Researcher: The target is a pyridoxamine 5'-phosphate oxidase family protein from an unclassified Chloroflexota bacterium: MLDKLYDQVVACLAAHRTCVISVASPEGGQAALVRYRNRGLEVDCLLPRWSDVVYYLQQDPRVSLVVQEEEGRLRWLRGWGLAQIVSRPDWDGWALGNNAGATLQDLYVVVRVVLRRVDLLDEEQGWGVLGTWERSKADGA

The starting design is an 88-residue minibinder: SNSSSAAEEKKEINRGKAKRVVKFAAAVAKYPELPEEFKKNIEEEIVFRINKEVAKLALEDVEKAYKKTGSEFLKELLEKFREIYEKK

In silico complex, binder last:
């Protein structure tokens, strides 16, 4: 019955290529608009190696993501998960013009966010949260 | 002394930012073959995001890196850091 919500969340993630990732810091929240690719609810984000977001997620890996509809209707997703720097990313898959693997590896990192909770919001389905998916509570007693 | 605790924390944050800026600039400088427009966009992003304090903290290290490498990217970045520091 909530398998349909999972499918809707994954479809939303797959339909977009950028998100806002945010992390806590002593300066308050730090956020960045980043390119991403997902596999289900694993979201790989491409971030500059020197960025404040990368610095602070290594101290506290709890991050949030926002994926916003760019046009048409206000449909968006917010998610929470744990971030980890990928040790051996597939740099060829990130094709940034003529930038090749060694250049990308030296200037960027790939951060994998494993989402544990996702709210799906859709203006045309009513105001507010229309569904919440949680990883560990799908079959709870 | 405790009245300046927030000022000391801000100084440490700025020192951390300056170190990260220097590391990034040095990494870009290792790739002179990068397209000039790409390097120019990176330079502009660095300059836009830093403030006078961070520029001041990073200046000496960028200058040292330029003197060791001769990197045109670092030369242009150094000129922009001097403009930020000296004009304000």
């Amino acid at each position: 019955m909530l398998d349909k919500l999972y499918d809707q969340v994954v479809a939303c993630l797959a339909a977009h290529r950028t998100c806002v990732i945010s992390v806590a810091s002593p300066e308050g929240g730090q956020a960045a608009l980043v390119r991403y690719r997902n596999r289900g609810l694993e979201v790989d984000c491409l971030l500059p190696r020197w960025s404040d977001v990368v610095y602070y997620l290594q101290q506290d890996p709890r991050v949030s993501l926002v994926v916003q509809e760019e046009e048409g209707r206000l449909r968006w997703l917010r998610g929470w998960g744990l971030a980890q720097i990928v040790s051996r990313p597939d740099w060829d898959g990130w094709a940034l013009g003529n930038n090749a693997g060694a250049t990308l590896q030296d200037l960027y990192v790939v951060v994998r966010v494993v989402l544990r909770r996702v709210d799906l919001l859709d203006e045309e389905q009513g105001w507010g949260v229309l569904g919440t998916w949680e990883r560990s509570k799908a079959d709870g007693a | 002394s405790n009245s300046s605790s927030a000022a000391e924390e801000k100084k440490e944050i700025n020192r951390g930012k300056a170190k990260r800026v220097v590391k990034f600039a040095a990494a870009v400088a290792k790739y002179p073959e990068l397209p000039e427009e790409f390097k120019k966009n990176i330079e502009e992003e660095i300059v836009f995001r830093i403030n006078k304090e961070v520029a001041k903290l990073a200046l000496e290290d960028v200058e040292k890196a330029y003197k060791k490498t001769g990197s045109e990217f670092l030369k242009e970045l150094l000129e922009k850091f001097r403009e930020i520091y000296e004009k304000k």

What is the site like?

Modeller: The target offers aromatic and aliphatic side chains, including Pro48, Trp50, Tyr55, Leu104, Leu107 and Tyr108, alongside the acidic Glu27, Asp52 and Asp106. All structures and binding effects here are computed, not measured. Each round is compared with the template, the best design so far.

Researcher: What does I13E+K17H+R49M do to the binder?

Modeller: In its first helix, Ile13 grazes target Glu27 and Lys17 forms a salt bridge with it. In the second, Arg49 rests on target Trp50. The variant ranks lower, with no reliable pose. Trading a positive charge near Glu27 for a negative one may hurt, but the three edits cannot be separated.

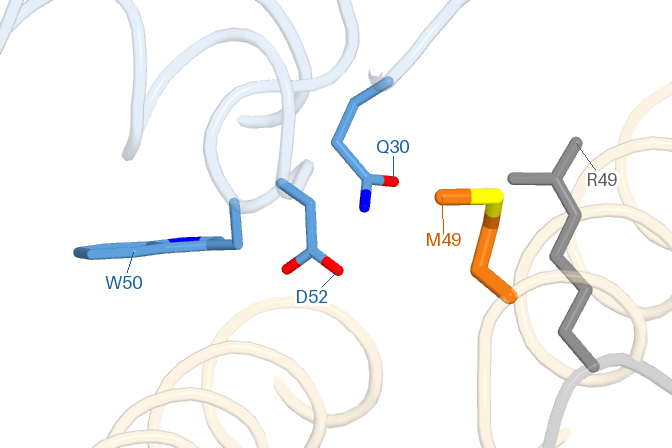
R49M near target Gln30, Trp50 and Asp52, with the old side chain gray, the new one orange and the target blue. The close-ups each come from a single predicted structure, whose polar contacts are dashed; some don't hold up in repeat predictions, and the text doesn't count them.

Researcher: And V28K?

Modeller: Binder Val28, in the first helix, only brushes target Leu107. The edit is predicted to be neutral, so the template stays. Lys28 finds no lasting partner and the binder shifts. Its Phe38 leaves target Leu107 for Leu46 and Leu104, its Pro35 reaches target Ala100, and its Lys30 loses a salt bridge to target Asp106. These changes may cancel out.

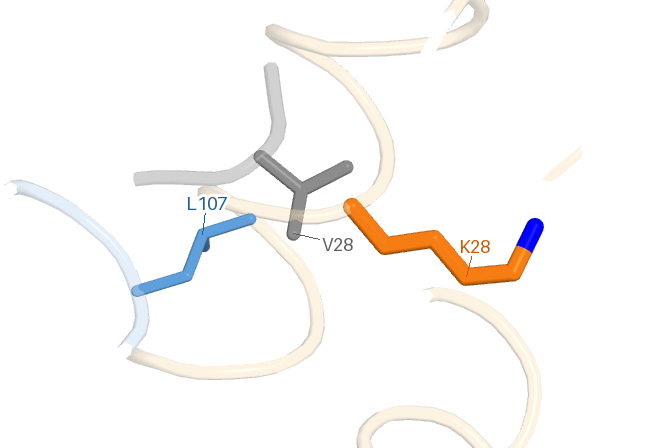
V28K beside target Leu107.

Researcher: What about R20E?

Modeller: Arg20, in the binder's first helix, lies against target Trp50 and Tyr55 and pairs with Asp52. Predicted binding is weaker, and no trustworthy pose emerges. Glutamate probably replaces attraction to Asp52 with repulsion.

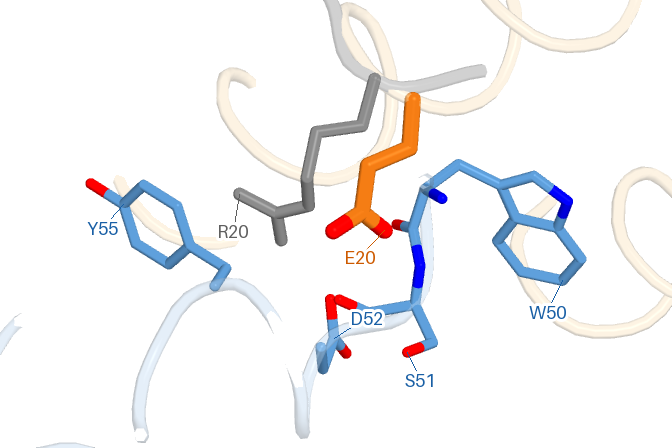
R20E overlaid on the template's pose, with target Trp50, Asp52 and Tyr55.

Researcher: How does K17H+R20I+K30Y fare?

Modeller: These three first-helix residues form salt bridges with target Glu27, Asp52 and Asp106, respectively. The predicted effect is negative, and the binder's placement becomes uncertain. Losing so much charge pairing is a plausible cause, though no single edit can be blamed.

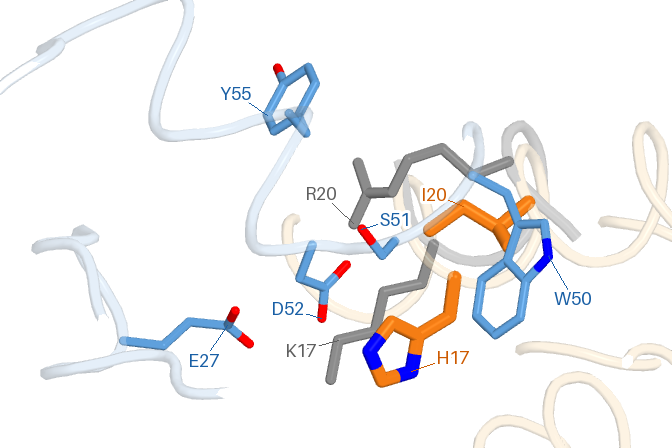
R20I and K17H overlaid on the template's pose, with target Glu27, Trp50, Asp52 and Tyr55.

Researcher: What happens with E9K?

Modeller: Binder Glu9, early in the first helix, just reaches target Pro26. The ranking is essentially unchanged, and the template stands. Lys9 makes no persistent contact, so this position seems too peripheral for its charge to matter.

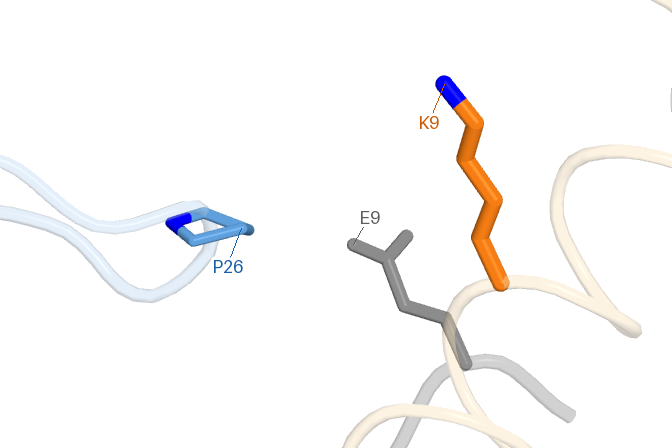
E9K beside target Pro26.

Researcher: And F24K?

Modeller: Phe24, in the binder's first helix, sits against target Trp50 and Leu107. The edit is predicted to weaken binding, and the complex has no dependable pose. A charged side chain is probably costly to bury in that largely nonpolar patch.

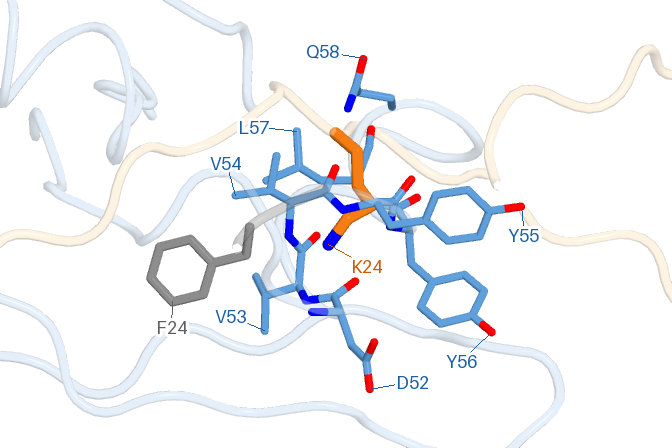
F24K overlaid on the template's pose, with target Asp52 through Gln58.

Researcher: What comes of K17A+Y31L+F38L?

Modeller: Binder Lys17 pairs with target Glu27. Tyr31, in the loop after the first helix, touches target Thr103 and hydrogen-bonds to Asp106, while Phe38, in the second helix, leans on target Leu107. The combination is predicted to be deleterious, leaving the pose unresolved. It removes a charge, a hydrogen-bond donor and aromatic bulk, and any of these could matter.

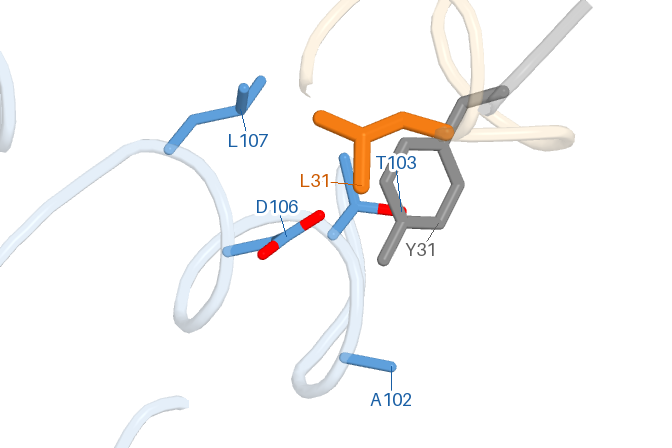
Y31L overlaid on the template's pose, with target Thr103, Asp106 and Leu107.

Researcher: What about L57E?

Modeller: Leu57 is in the binder's third helix and has no stable contact with the target. The variant ranks higher and becomes the template. Glu57 makes no stable contact either, so the contacts do not explain the gain. The pose does shift, suggesting an indirect effect.

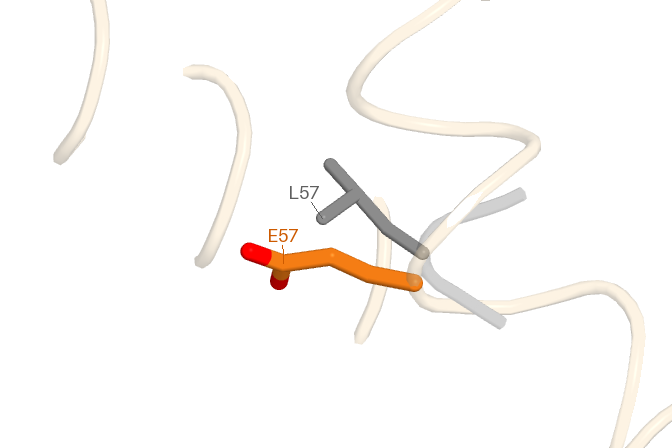
L57E, with no target residue close enough to draw.

Researcher: How does K17Y do on that template?

Modeller: Binder Lys17 now bridges both Glu27 and Asp52 of the target. Predicted binding is much weaker, with no credible pose. A neutral ring cannot form those salt bridges, which suggests that this spot needs a positive charge.

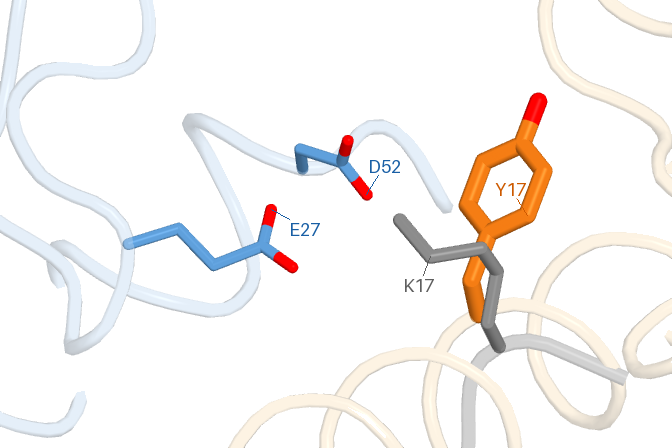
K17Y near target Glu27 and Asp52.

Researcher: And K17R+F24Q+A27L?

Modeller: All are in the binder's first helix. Lys17 pairs with the same two acids, Phe24 touches target Pro48 and Trp50, and Ala27 touches Trp50. The set is predicted to strengthen binding and is carried forward. Arg17 keeps both salt bridges and also packs against Asp52, Gln24 stays on Trp50, and Leu27 reaches target Leu107. Elsewhere, binder Ile42 meets target Pro48, and binder Arg49 hydrogen-bonds to the backbone of Trp50. Retained charge with extra nonpolar packing may explain the gain, but the credit belongs to the set.

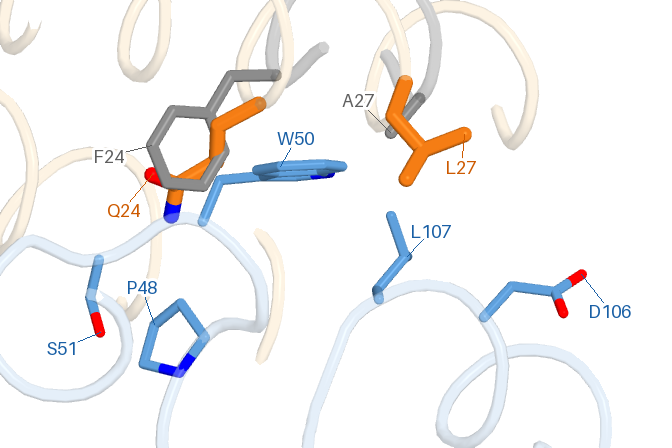
F24Q and A27L with target Pro48, Trp50 and Leu107.

Researcher: What does R20F do?

Modeller: Here binder Arg20 pairs with target Asp52 and lies against Tyr55. The design ranks far lower and has no settled pose. Phenylalanine could in principle pack against a tyrosine, but that apparently cannot replace the salt bridge.

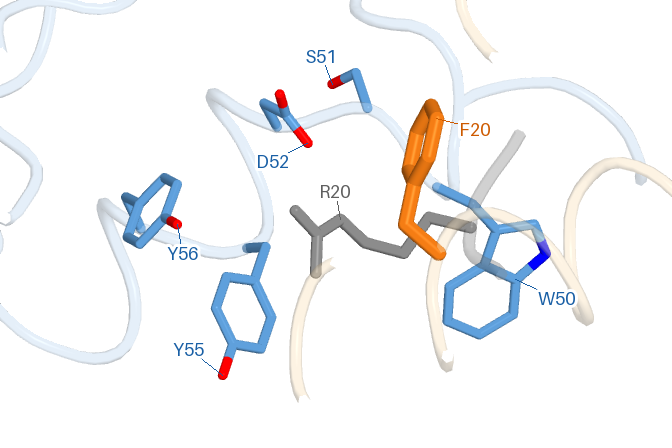
R20F with target Trp50, Asp52 and Tyr55.

Researcher: And V28P?

Modeller: Binder Val28 still makes only glancing contact with target Leu107. The predicted effect is strongly negative, and no reliable pose is found. Since lysine is tolerated here, the backbone is the likely problem. Proline lacks the amide hydrogen a helix needs and may distort the stretch carrying binder Gln24 and Leu27.

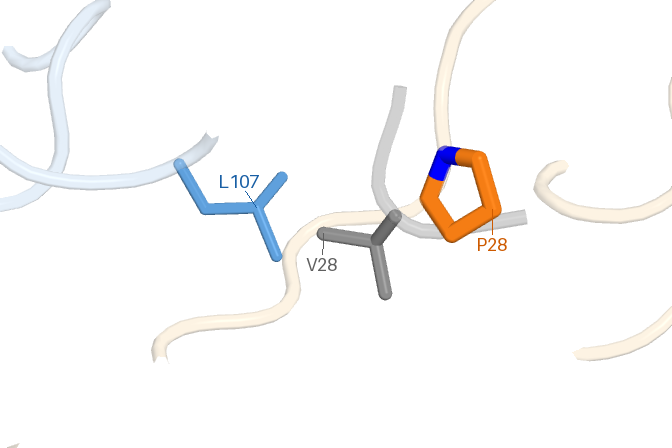
V28P overlaid on the template's pose, beside target Leu107.

Researcher: What about R20Q?

Modeller: It replaces the binder arginine that contacts target Asp52 and Tyr55. The edit is predicted to weaken binding sharply. Gln20 rests on target Trp50 instead, and binder Ile42 picks up target Leu107, but the salt bridge is gone. Polarity without charge seems insufficient.

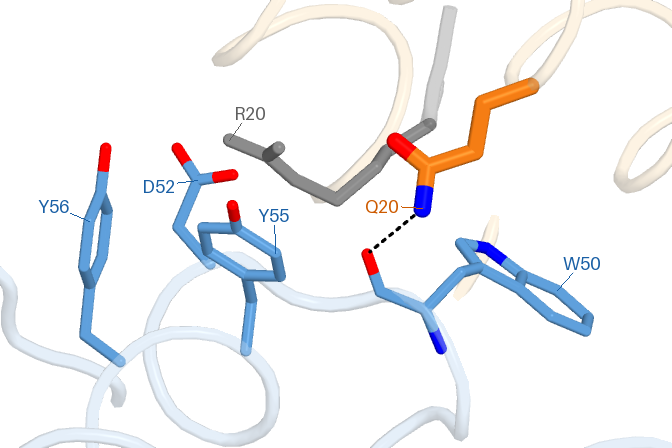
R20Q with target Trp50, Asp52 and Tyr55.

Researcher: How does R20M+E37Q+E45I fare?

Modeller: Besides Arg20, with its contacts to target Asp52 and Tyr55, this changes two residues in the binder's second helix. Glu37 skims target Arg35, and Glu45 lies on target Pro48. The variant ranks much lower, and its placement is uncertain. Losing Arg20 could be enough to account for that, so little can be said about the other two edits.

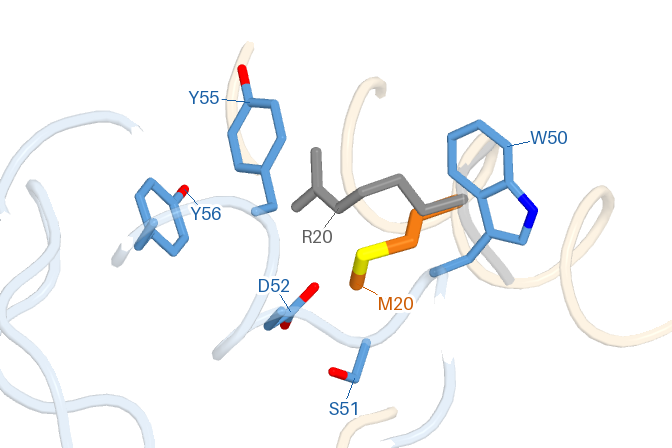
R20M overlaid on the template's pose, with target Trp50, Asp52 and Tyr55.

Researcher: And R20L?

Modeller: Again the starting point is binder Arg20, paired with target Asp52 and touching Tyr55. The change is predicted to be highly deleterious, with no dependable pose. Leucine suits a helix but offers Asp52 no partner, the probable reason for the drop.

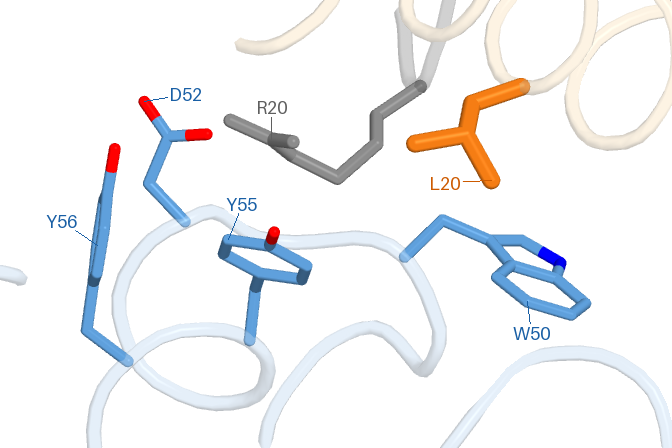
R20L with target Trp50, Asp52 and Tyr55.

Researcher: What happens with Y31H?

Modeller: Tyr31, in the binder's loop, packs against target Thr103, Asp106 and Leu107 and hydrogen-bonds to Asp106. Predicted binding is much stronger, and this becomes the template. His31 keeps all those contacts, while binder Gln24 gains target Pro48 and binder Ile42 gains target Leu107. The smaller ring may let the binder seat more closely while preserving the hydrogen bond.

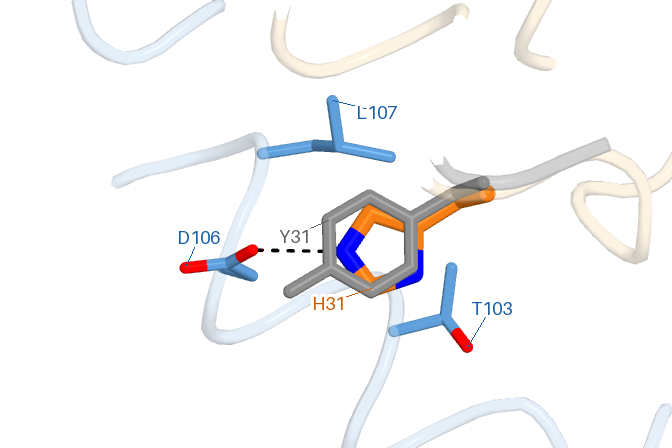
Y31H with target Thr103, Asp106 and Leu107.

Researcher: What about I13K?

Modeller: Binder Ile13 now packs against target Pro26 and Glu27. The variant ranks far lower. Lys13 only grazes Glu27, despite their opposite charges. Binder Gln24 also loses its contact with target Pro48 and its hydrogen bonds to the backbone of target Trp50 and Leu107. Isoleucine's nonpolar packing probably helps hold the whole helix in position.

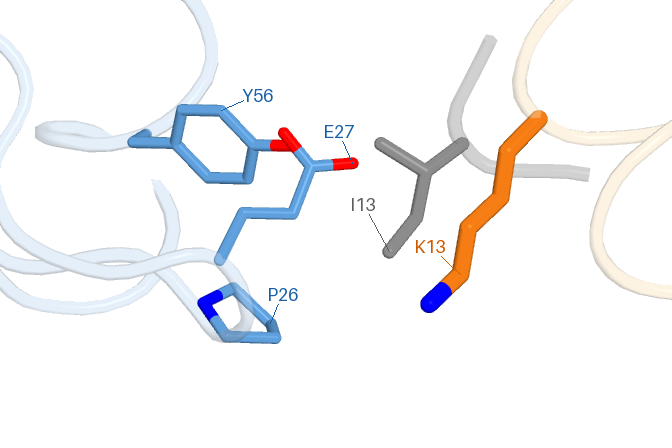
I13K with target Pro26, Glu27 and Tyr56.

Researcher: And R20Y?

Modeller: In this template, binder Arg20 lies against target Trp50 and Tyr55 and pairs with Asp52. The predicted effect is large and negative, and the pose is unresolved. Tyrosine offers a ring and a hydroxyl, but like every other replacement tried here it lacks the positive charge that Asp52 appears to require.

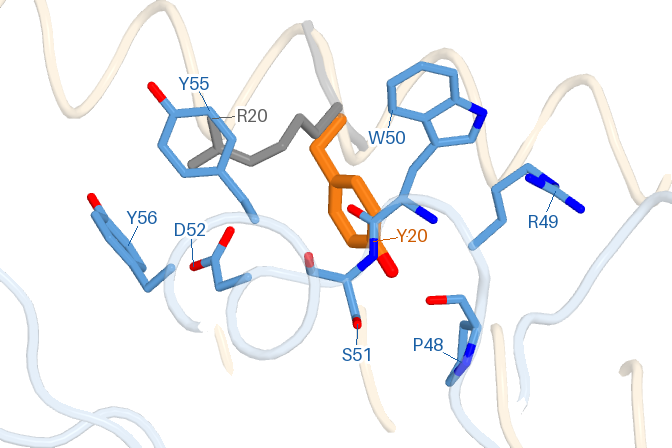
R20Y overlaid on the template's pose, with target Trp50, Asp52 and Tyr55.

Researcher: Which design is best overall?

Modeller: The one carrying K17R+F24Q+A27L+Y31H+L57E, which ranks far higher than the start and has a confidently predicted interface: SNSSSAAEEKKEINRGRAKRVVKQAALVAKHPELPEEFKKNIEEEIVFRINKEVAKEALEDVEKAYKKTGSEFLKELLEKFREIYEKK

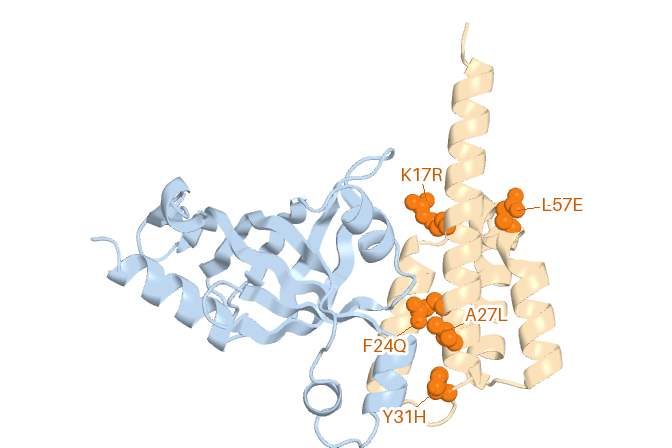
The final complex, with the target pale blue, the binder pale orange and the side chains that differ from the start as orange spheres.

Researcher: So what does this target want from a binder?

Modeller: The predictions favor positive charge facing the target's Glu27 and Asp52. That means arginine at binder position 20, where it also lies against target Trp50 and Tyr55, and arginine or lysine at 17. Binder Arg49 adds another salt bridge to Asp52. Nearby, position 13 favors a nonpolar side chain such as isoleucine against target Pro26.

At binder position 24, neutral glutamine fits, packing against target Pro48 and Trp50 and hydrogen-bonding to the backbone of target Arg49, Trp50 and Leu107. Binder Leu27, Leu34, Phe38 and Ile42 cover the patch formed by target Leu104, Leu107 and Tyr108, though none is tested by a single edit. At 31, the predictions favor histidine, a compact ring that can hydrogen-bond to target Asp106. They also prefer glutamate to leucine at 57, for reasons the contacts leave open.

The changes to avoid, by these predictions, are removing the positive charge at binder position 17 or 20, placing lysine at 13 or 24, and putting proline into the first helix at 28.